Designing a minibinder against a LysR family transcriptional regulator from Gammaproteobacteria

Target sequence: MRGLDYRWIEALDSVVSKGSFERAAEQLFISQSAVSQRIKQLEKYLAQPVLIREQPPRPTLVGKKLLGLYRRVCVI

Starting binder: SPEERAAEGARIVAGFSEGERRRWERYKKELGDAILETHIYWMPRIENARDKAAAYRALRRDVARVIARYARRIGNRALGRWLHKTFVQ

In silico complex, binder last:
Amino acid sequence: MRGLDYRWIEALDSVVSKGSFERAAEQLFISQSAVSQRIKQLEKYLAQPVLIREQPPRPTLVGKKLLGLYRRVCVI
Amino acid sequence: SPEERAAEGARIVAGFSEGERRRWERYKKELGDAILETHIYWMPRIENARDKAAAYRALRRDVARVIARYARRIGNRALGRWLHKTFVQ
Repeated sequence: MRGLDYRWIEALDSVVSKGSFERAAEQLFISQSAVSQRIKQLEKYLAQPVLIREQPPRPTLVGKKLLGLYRRVCVI
Repeated sequence: SPEERAAEGARIVAGFSEGERRRWERYKKELGDAILETHIYWMPRIENARDKAAAYRALRRDVARVIARYARRIGNRALGRWLHKTFVQ
């Protein structure tokens, strides 16, 4: 399971929470292309999409489940 | 509710001894990472399982084992019970 960068999940969370790649990039202090690349790396790692790229961006079912878990872990 | 669960965890952490707090701060990220990795390992396996109930039981067992390991390292029973309720049950 090594090789997962949790900043990829952080990027997904930011895009969904902020409702845009631009606002996520601002929150994370990185470029929009870097946000997009982190999410692409997460999708590559899971071999399936986690985000539907519409306006506003929405998580897939798998993306929703992952974010729910991630957010519970973050409360720790 | 999620809010009540989070508040319970916060009260347990607030009551830590100095040693428990030090070990919590040392291990909490690693614990969170291990819980997350365990779920990510099982996500595609549950999706593709012929017996999904068995796959979910295996996930719960693996998460419980991770929690028991870290609760033992930190040395706080209330924390271990709270983690189990939060992530296994």

The structures and binding effects described here were computed rather than measured, so experiments might tell a different story.

1. L36M/H39Y/F87W was expected to be a weaker binder than the starting design, which remained the reference. In binder helix 2, M36 kept leucine's contacts with target Y6, I9, L69 and Y70 and added V73, while Y39 met target L69 as histidine had. W87 in helix 4 also reached L69. Despite this wider coverage, binder E37 lost its hydrogen bond to target Y6.

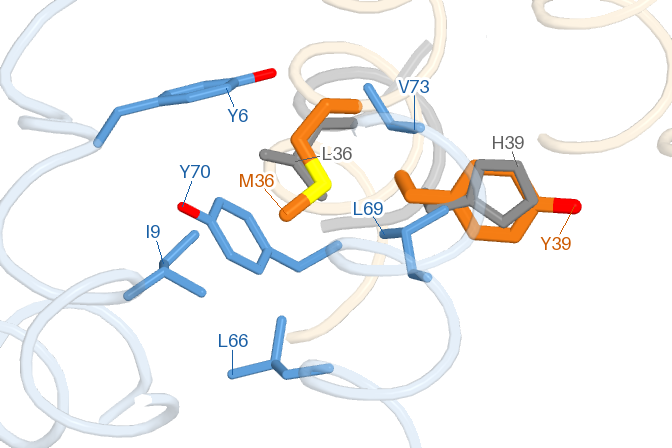
L36M and H39Y near target Y6, L69 and Y70, with old side chains in gray, new ones in orange and target residues in blue. The close-ups each come from a single predicted structure, whose polar contacts are dashed; the text counts only contacts that most of the models share.

2. G9A/R21K/L36M gave an expected stronger binder and became the reference. A9 in helix 1 grazed target V75, position 21 stayed off the interface, and M36 exchanged target I9 for V73. Binder W82 and T86 gained contacts with target V75 and R72. Alanine favors a helix more than glycine does, which may have helped. L36M and the lost E37 hydrogen bond were shared with variant 1, so neither alone explained either result.

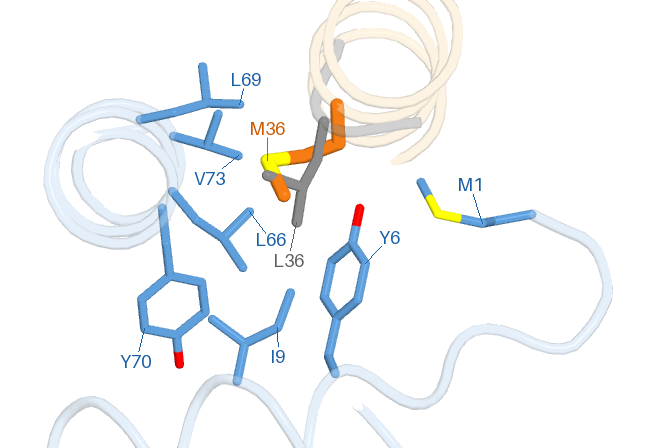
L36M beside target Y6, I9, L69, Y70 and V73.

3. With K28E/M36F/E37D, a much weaker binder was expected, and no reliable complex emerged. In the reference, binder M36 had lain among target Y6, L69, Y70 and V73, and E37 had hydrogen-bonded to the backbone of target M1. A rigid ring and a shorter acid may have fitted those sites poorly, though the charge reversal at position 28 could also have mattered.

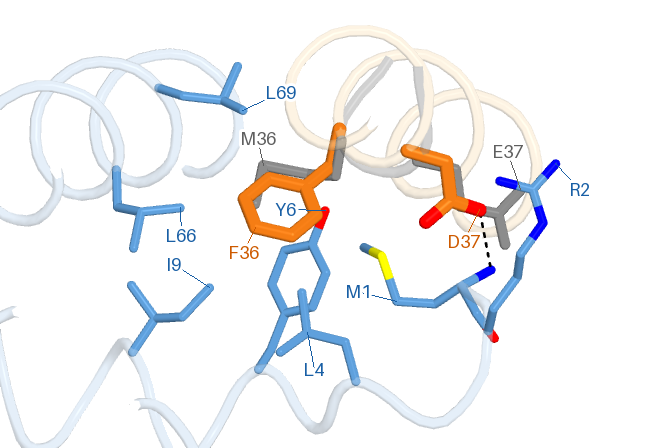
M36F and E37D near target M1, Y6 and L69.

4. G32L/D33V/E37R was expected to be a much stronger binder and became the reference. Where glycine had only skimmed the target, L32 settled against Y6, Y70 and V73. V33 replaced a charged side chain with a nonpolar one against target L4 and Y6, and R37 contacted L4 instead of M1. The binder shifted, bringing its A9 and V13 onto target I76. Covering this hydrophobic surface plausibly drove the gain, although no substitution was tested alone.

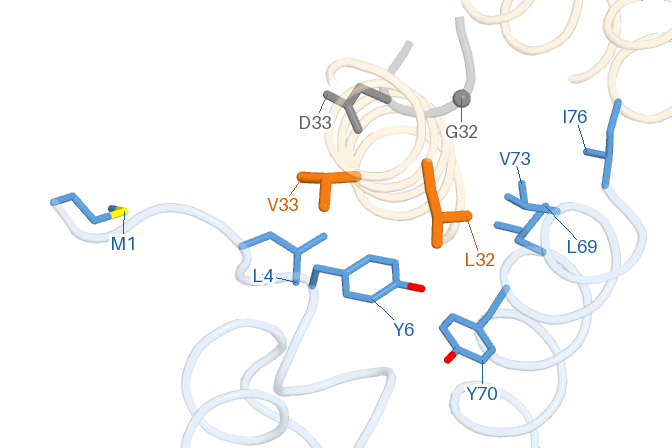
G32L and D33V near target L4, Y6, Y70 and V73.

5. K28I/H39M/L79G yielded a far weaker expected binder, without a dependable binding position. Binder K28 had contacted target V73, H39 had rested on L69, and L79 had brushed I76. Placing glycine within helix 4 may have loosened the binder's fold, but the cause remained uncertain.

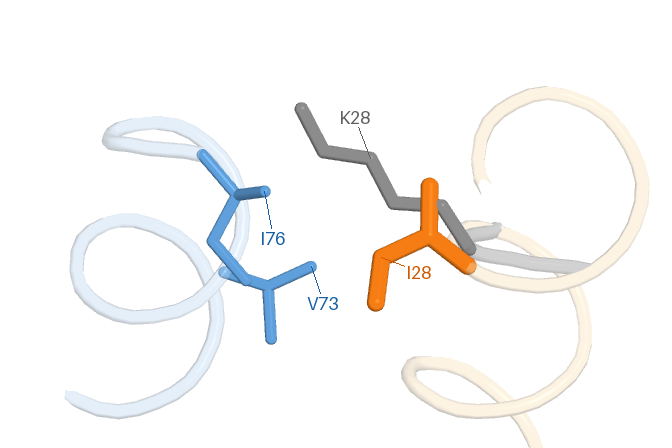
K28I beside target V73 and I76.

6. A9E/R37E/T86I was expected to bind about as well as the reference and was not retained. E9 left target I76 for V73 and C74, hydrogen-bonding to the C74 backbone. E37 still touched target L4 and added a hydrogen bond to its backbone, while I86 preserved threonine's backbone hydrogen bond to target R72. The new bonds may have offset the loss of binder V13 and W24 contacts with I76. Positive charge at position 37 appeared dispensable.

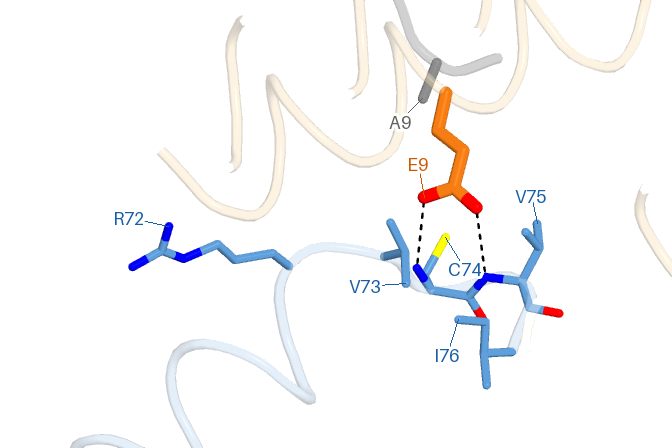
A9E near target V73, C74 and I76.

7. A9L/K29M/T86E/F87W was expected to be a much weaker binder, and its placement was uncertain. Binder A9 had touched target I76, K29 had touched Y6, and T86 and F87 had together covered L69, R72 and V73. Glutamate might seem a natural partner for R72, but this combination showed no benefit. The larger side chains at 9 and 87 may have crowded the interface.

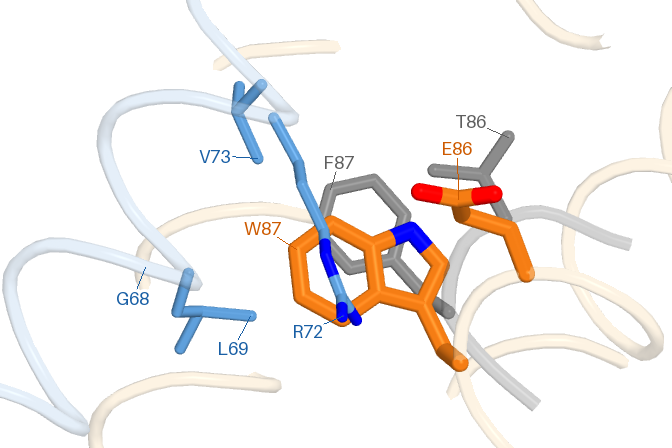
F87W and T86E beside target L69, R72 and V73.

8. For K28R/L32F/H39K/F87Y, the expectation was a far weaker binder. F32 extended leucine's coverage to target I9 and L69, and K39 stayed on L69. However, R28 left target V73, and Y87 traded its nonpolar V73 contact for hydrogen bonds to the L69 and V73 backbones. Binder R5 also approached target R72, so repulsion between like charges may have contributed.

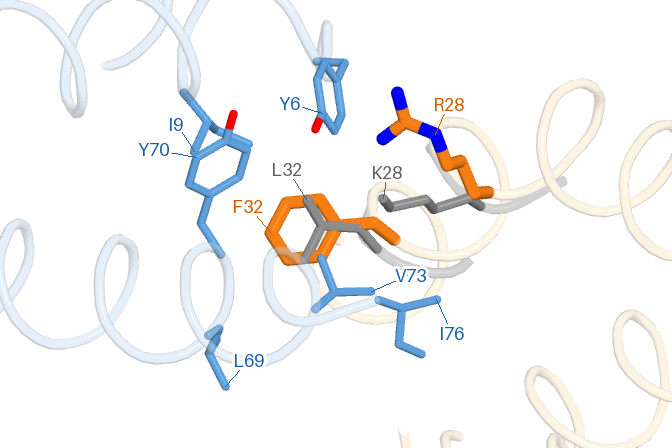
L32F and K28R near target Y6, I9, Y70 and V73.

9. A much weaker binder was also expected from K29R/R37F/T86V. R29 kept the contact with target Y6, and V86 kept the backbone hydrogen bond to R72. F37 only grazed target L4 and Y45, whereas arginine had rested against L4. Since glutamate had been tolerated here, a flexible polar side chain may suit position 37 better than a ring, but these modest changes hardly explained so large a drop.

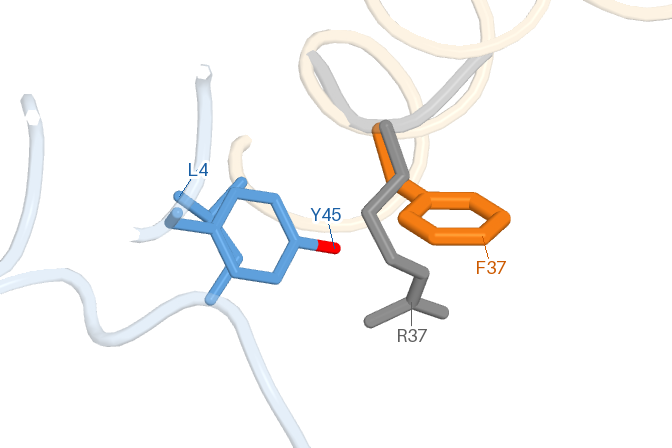
R37F beside target L4 and Y45.

10. K29L/L32Y/H39Y was expected to bind far more weakly and could not be placed with confidence. All the substitutions lay along helix 2, where K29, L32 and H39 had covered target Y6, Y70, V73 and L69. Tyrosine at 32 would have brought extra bulk and a hydroxyl into a largely nonpolar site, a possible source of the mismatch.

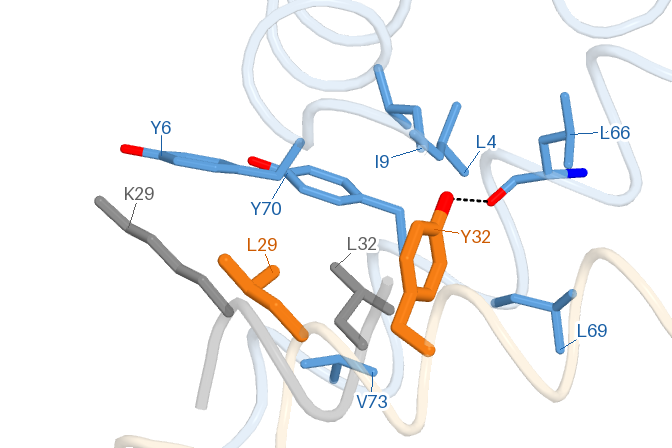
L32Y and K29L near target Y6, Y70 and V73.

11. W24Y/K29T/F87M produced a much weaker expected binder. Y24 and T29 retained their predecessors' contacts with target I76 and Y6, but M87 no longer reached V73. Binder K28 also lost target V73, V33 lost Y6, and I40 lost Y45. The smaller side chains may have supported the interface less well along its length.

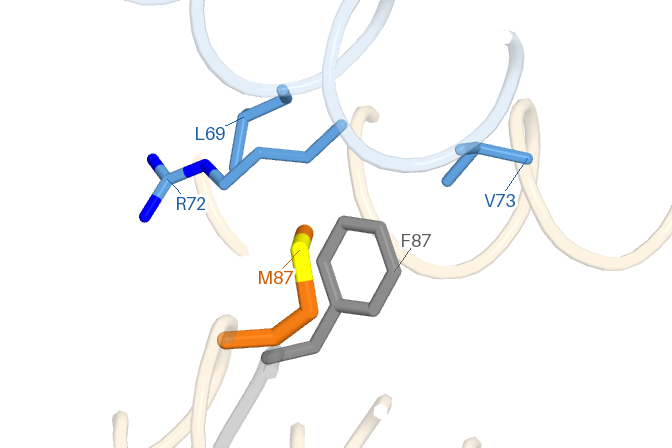
F87M beside target L69, R72 and V73.

12. A9K/K28R/I40F was expected to be a considerably weaker binder. F40 added target L4 to isoleucine's contacts with Y45, L46 and L66, and K9 still met I76, but R28 only skimmed V73. Binder V13 and W24 came away from I76, and M43 from target K65. The ring at 40 may have displaced its neighbors, although K28R could also have been responsible.

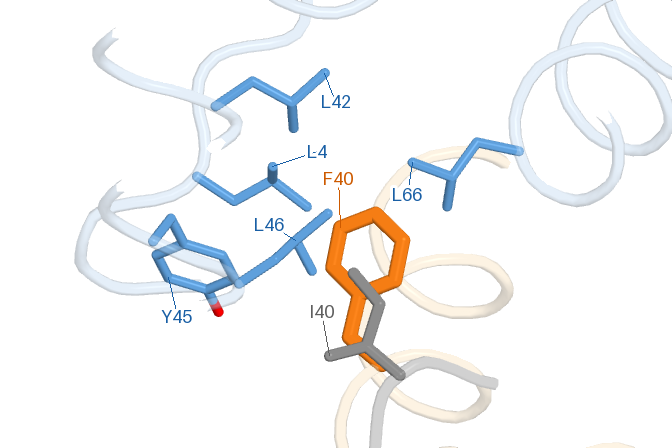
I40F among target L4, Y45, L46 and L66.

13. With A9L/K29L/F87Y, the expected binder was again far weaker, and no trustworthy arrangement was found. The original residues had touched target I76 (from A9), Y6 (from K29), and L69, R72 and V73 (from F87). Each substitution had already appeared in a poorly performing combination, so their effects could not be separated.

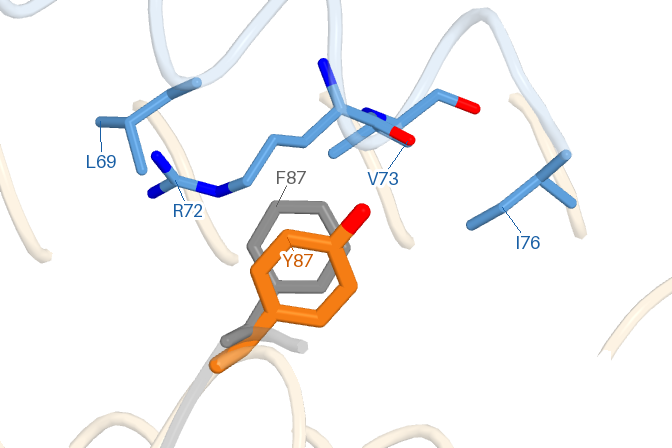
F87Y near target L69, R72 and V73.

14. A9R/V33A/F87Y was expected to be a much weaker binder. R9 made only glancing contact with target V75 and I76. A33 lost valine's contact with target Y6 and scarcely reached L4, probably leaving that hydrophobic patch less covered. Y87 moved off target L69 toward I76 and hydrogen-bonded to the R72 backbone. As in variant 8, new hydrogen bonding from this tyrosine did not rescue the design.

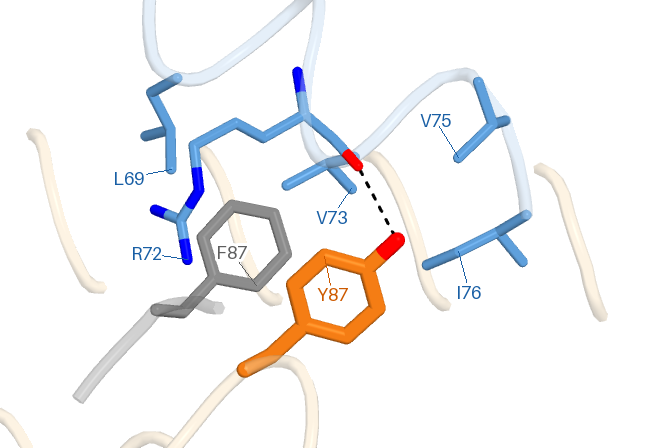
F87Y beside target L69, R72, V73 and I76.

15. From W24V/K29M/L32Y came a far weaker expected binder. V24 only brushed target I76, which tryptophan had covered, while M29 stayed against Y6. Y32 reached target I9 in addition to leucine's partners, but binder M36 lost L69 and A9 lost I76. The larger ring may have gained its contact at the expense of the surrounding fit.

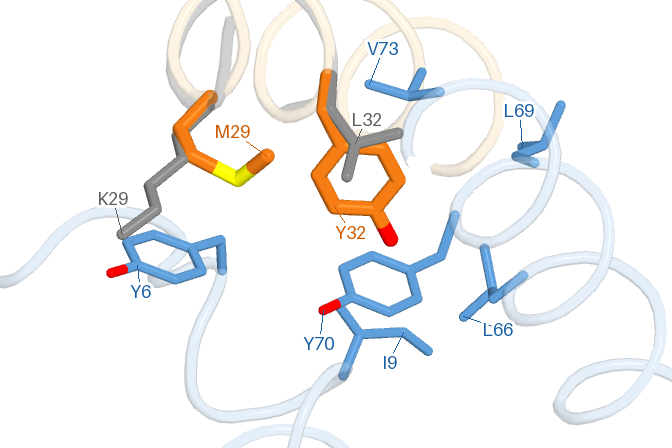
L32Y and K29M near target Y6, I9, Y70 and V73.

16. V13L/F16M/I35V/I74F was expected to be a stronger binder and became the reference. L13 kept valine's contact with target I76, and V35, like isoleucine, only grazed L69. Binder positions 16, in a loop, and 74, in helix 3, had no lasting target contact before or after. Binder I12 and L79 now joined the cluster around I76, and A9 reached V75. Repacking within the binder may have improved its fit around the target's C-terminal end.

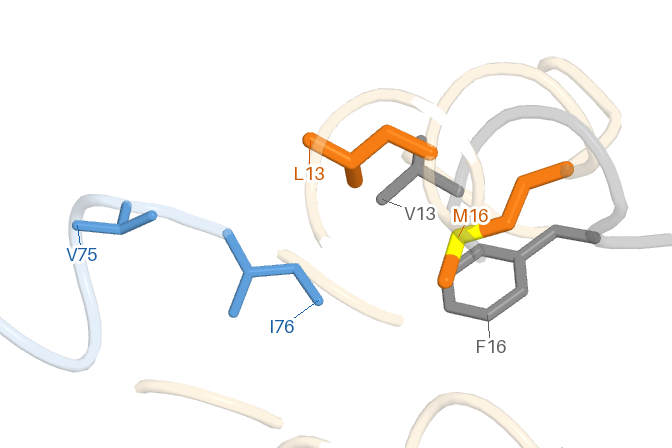
V13L and F16M with target V75 and I76.

17. L32F/M36W/M43I was expected to bind much more weakly. F32 added target I9, but W36 abandoned methionine's contacts with I9, L69 and Y70, lying instead against L4, L42 and L66. The shorter, branched I43 lost target V62 and K65. Methionine's length and flexibility probably suited both sites better.

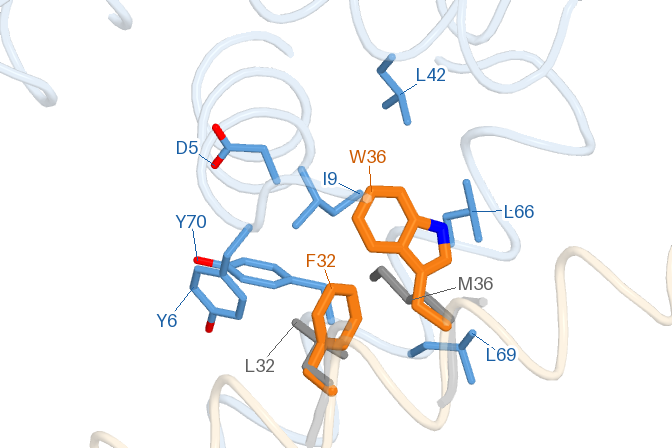
L32F and M36W near target Y6, I9, L42, L66, L69 and Y70.

18. I12M/E25F/H39I gave a much weaker expected binder with no convincing binding position. Binder I12 had contacted target I76 and H39 had contacted L69, while E25 had no regular partner on the target. The new side chains were all nonpolar, yet nothing was gained, and the earlier contacts did not reveal why.

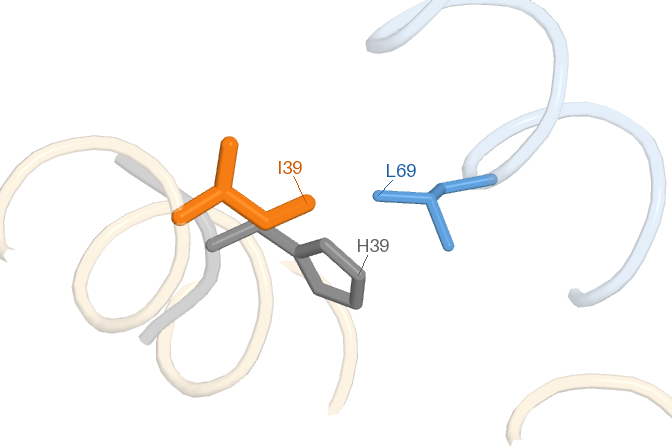
H39I beside target L69.

The best design was variant 16, expected to be a much stronger binder than the start, with a confidently modelled interface. It carried G9A/V13L/F16M/R21K/G32L/D33V/I35V/L36M/E37R/I74F.

Final binder: SPEERAAEAARILAGMSEGEKRRWERYKKELLVAVMRTHIYWMPRIENARDKAAAYRALRRDVARVIARYARRFGNRALGRWLHKTFVQ

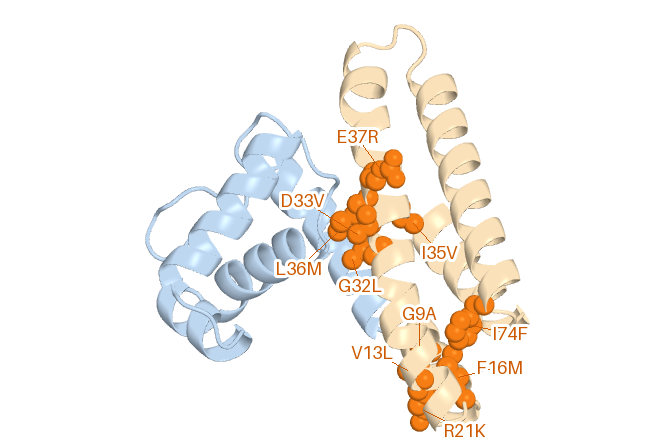
The final complex, with the target in pale blue, the binder in pale orange and side chains that differ from the start as orange spheres.

The predictions favored a largely nonpolar face on binder helix 2, built from medium-sized aliphatic side chains. L32 and M36 covered the patch formed by target Y6, I9, L66, L69, Y70 and V73, and V33 covered L4 and Y6. Farther along, I40 met target Y45, L46 and L66, and M43 reached V62 and K65. A second cluster, binder A9, I12, L13, W24, L79 and W82, surrounded target I76, with W24 hydrogen-bonding to its backbone. Binder F87 lay against target L69, R72 and V73, beside a backbone hydrogen bond from position 86 to R72.

The predictions also favored keeping binder K28, K29 and H39, while glutamate at 9 and 37 and isoleucine at 86 were tolerated together. They disfavored combinations that put aromatic rings at 32, 36, 37 or 40, shrank W24 or V33, or replaced F87 or M43. Because substitutions always came in groups, these preferences were inferences, but extra bulk and extra hydrogen bonds repeatedly failed to improve on a snug hydrophobic fit.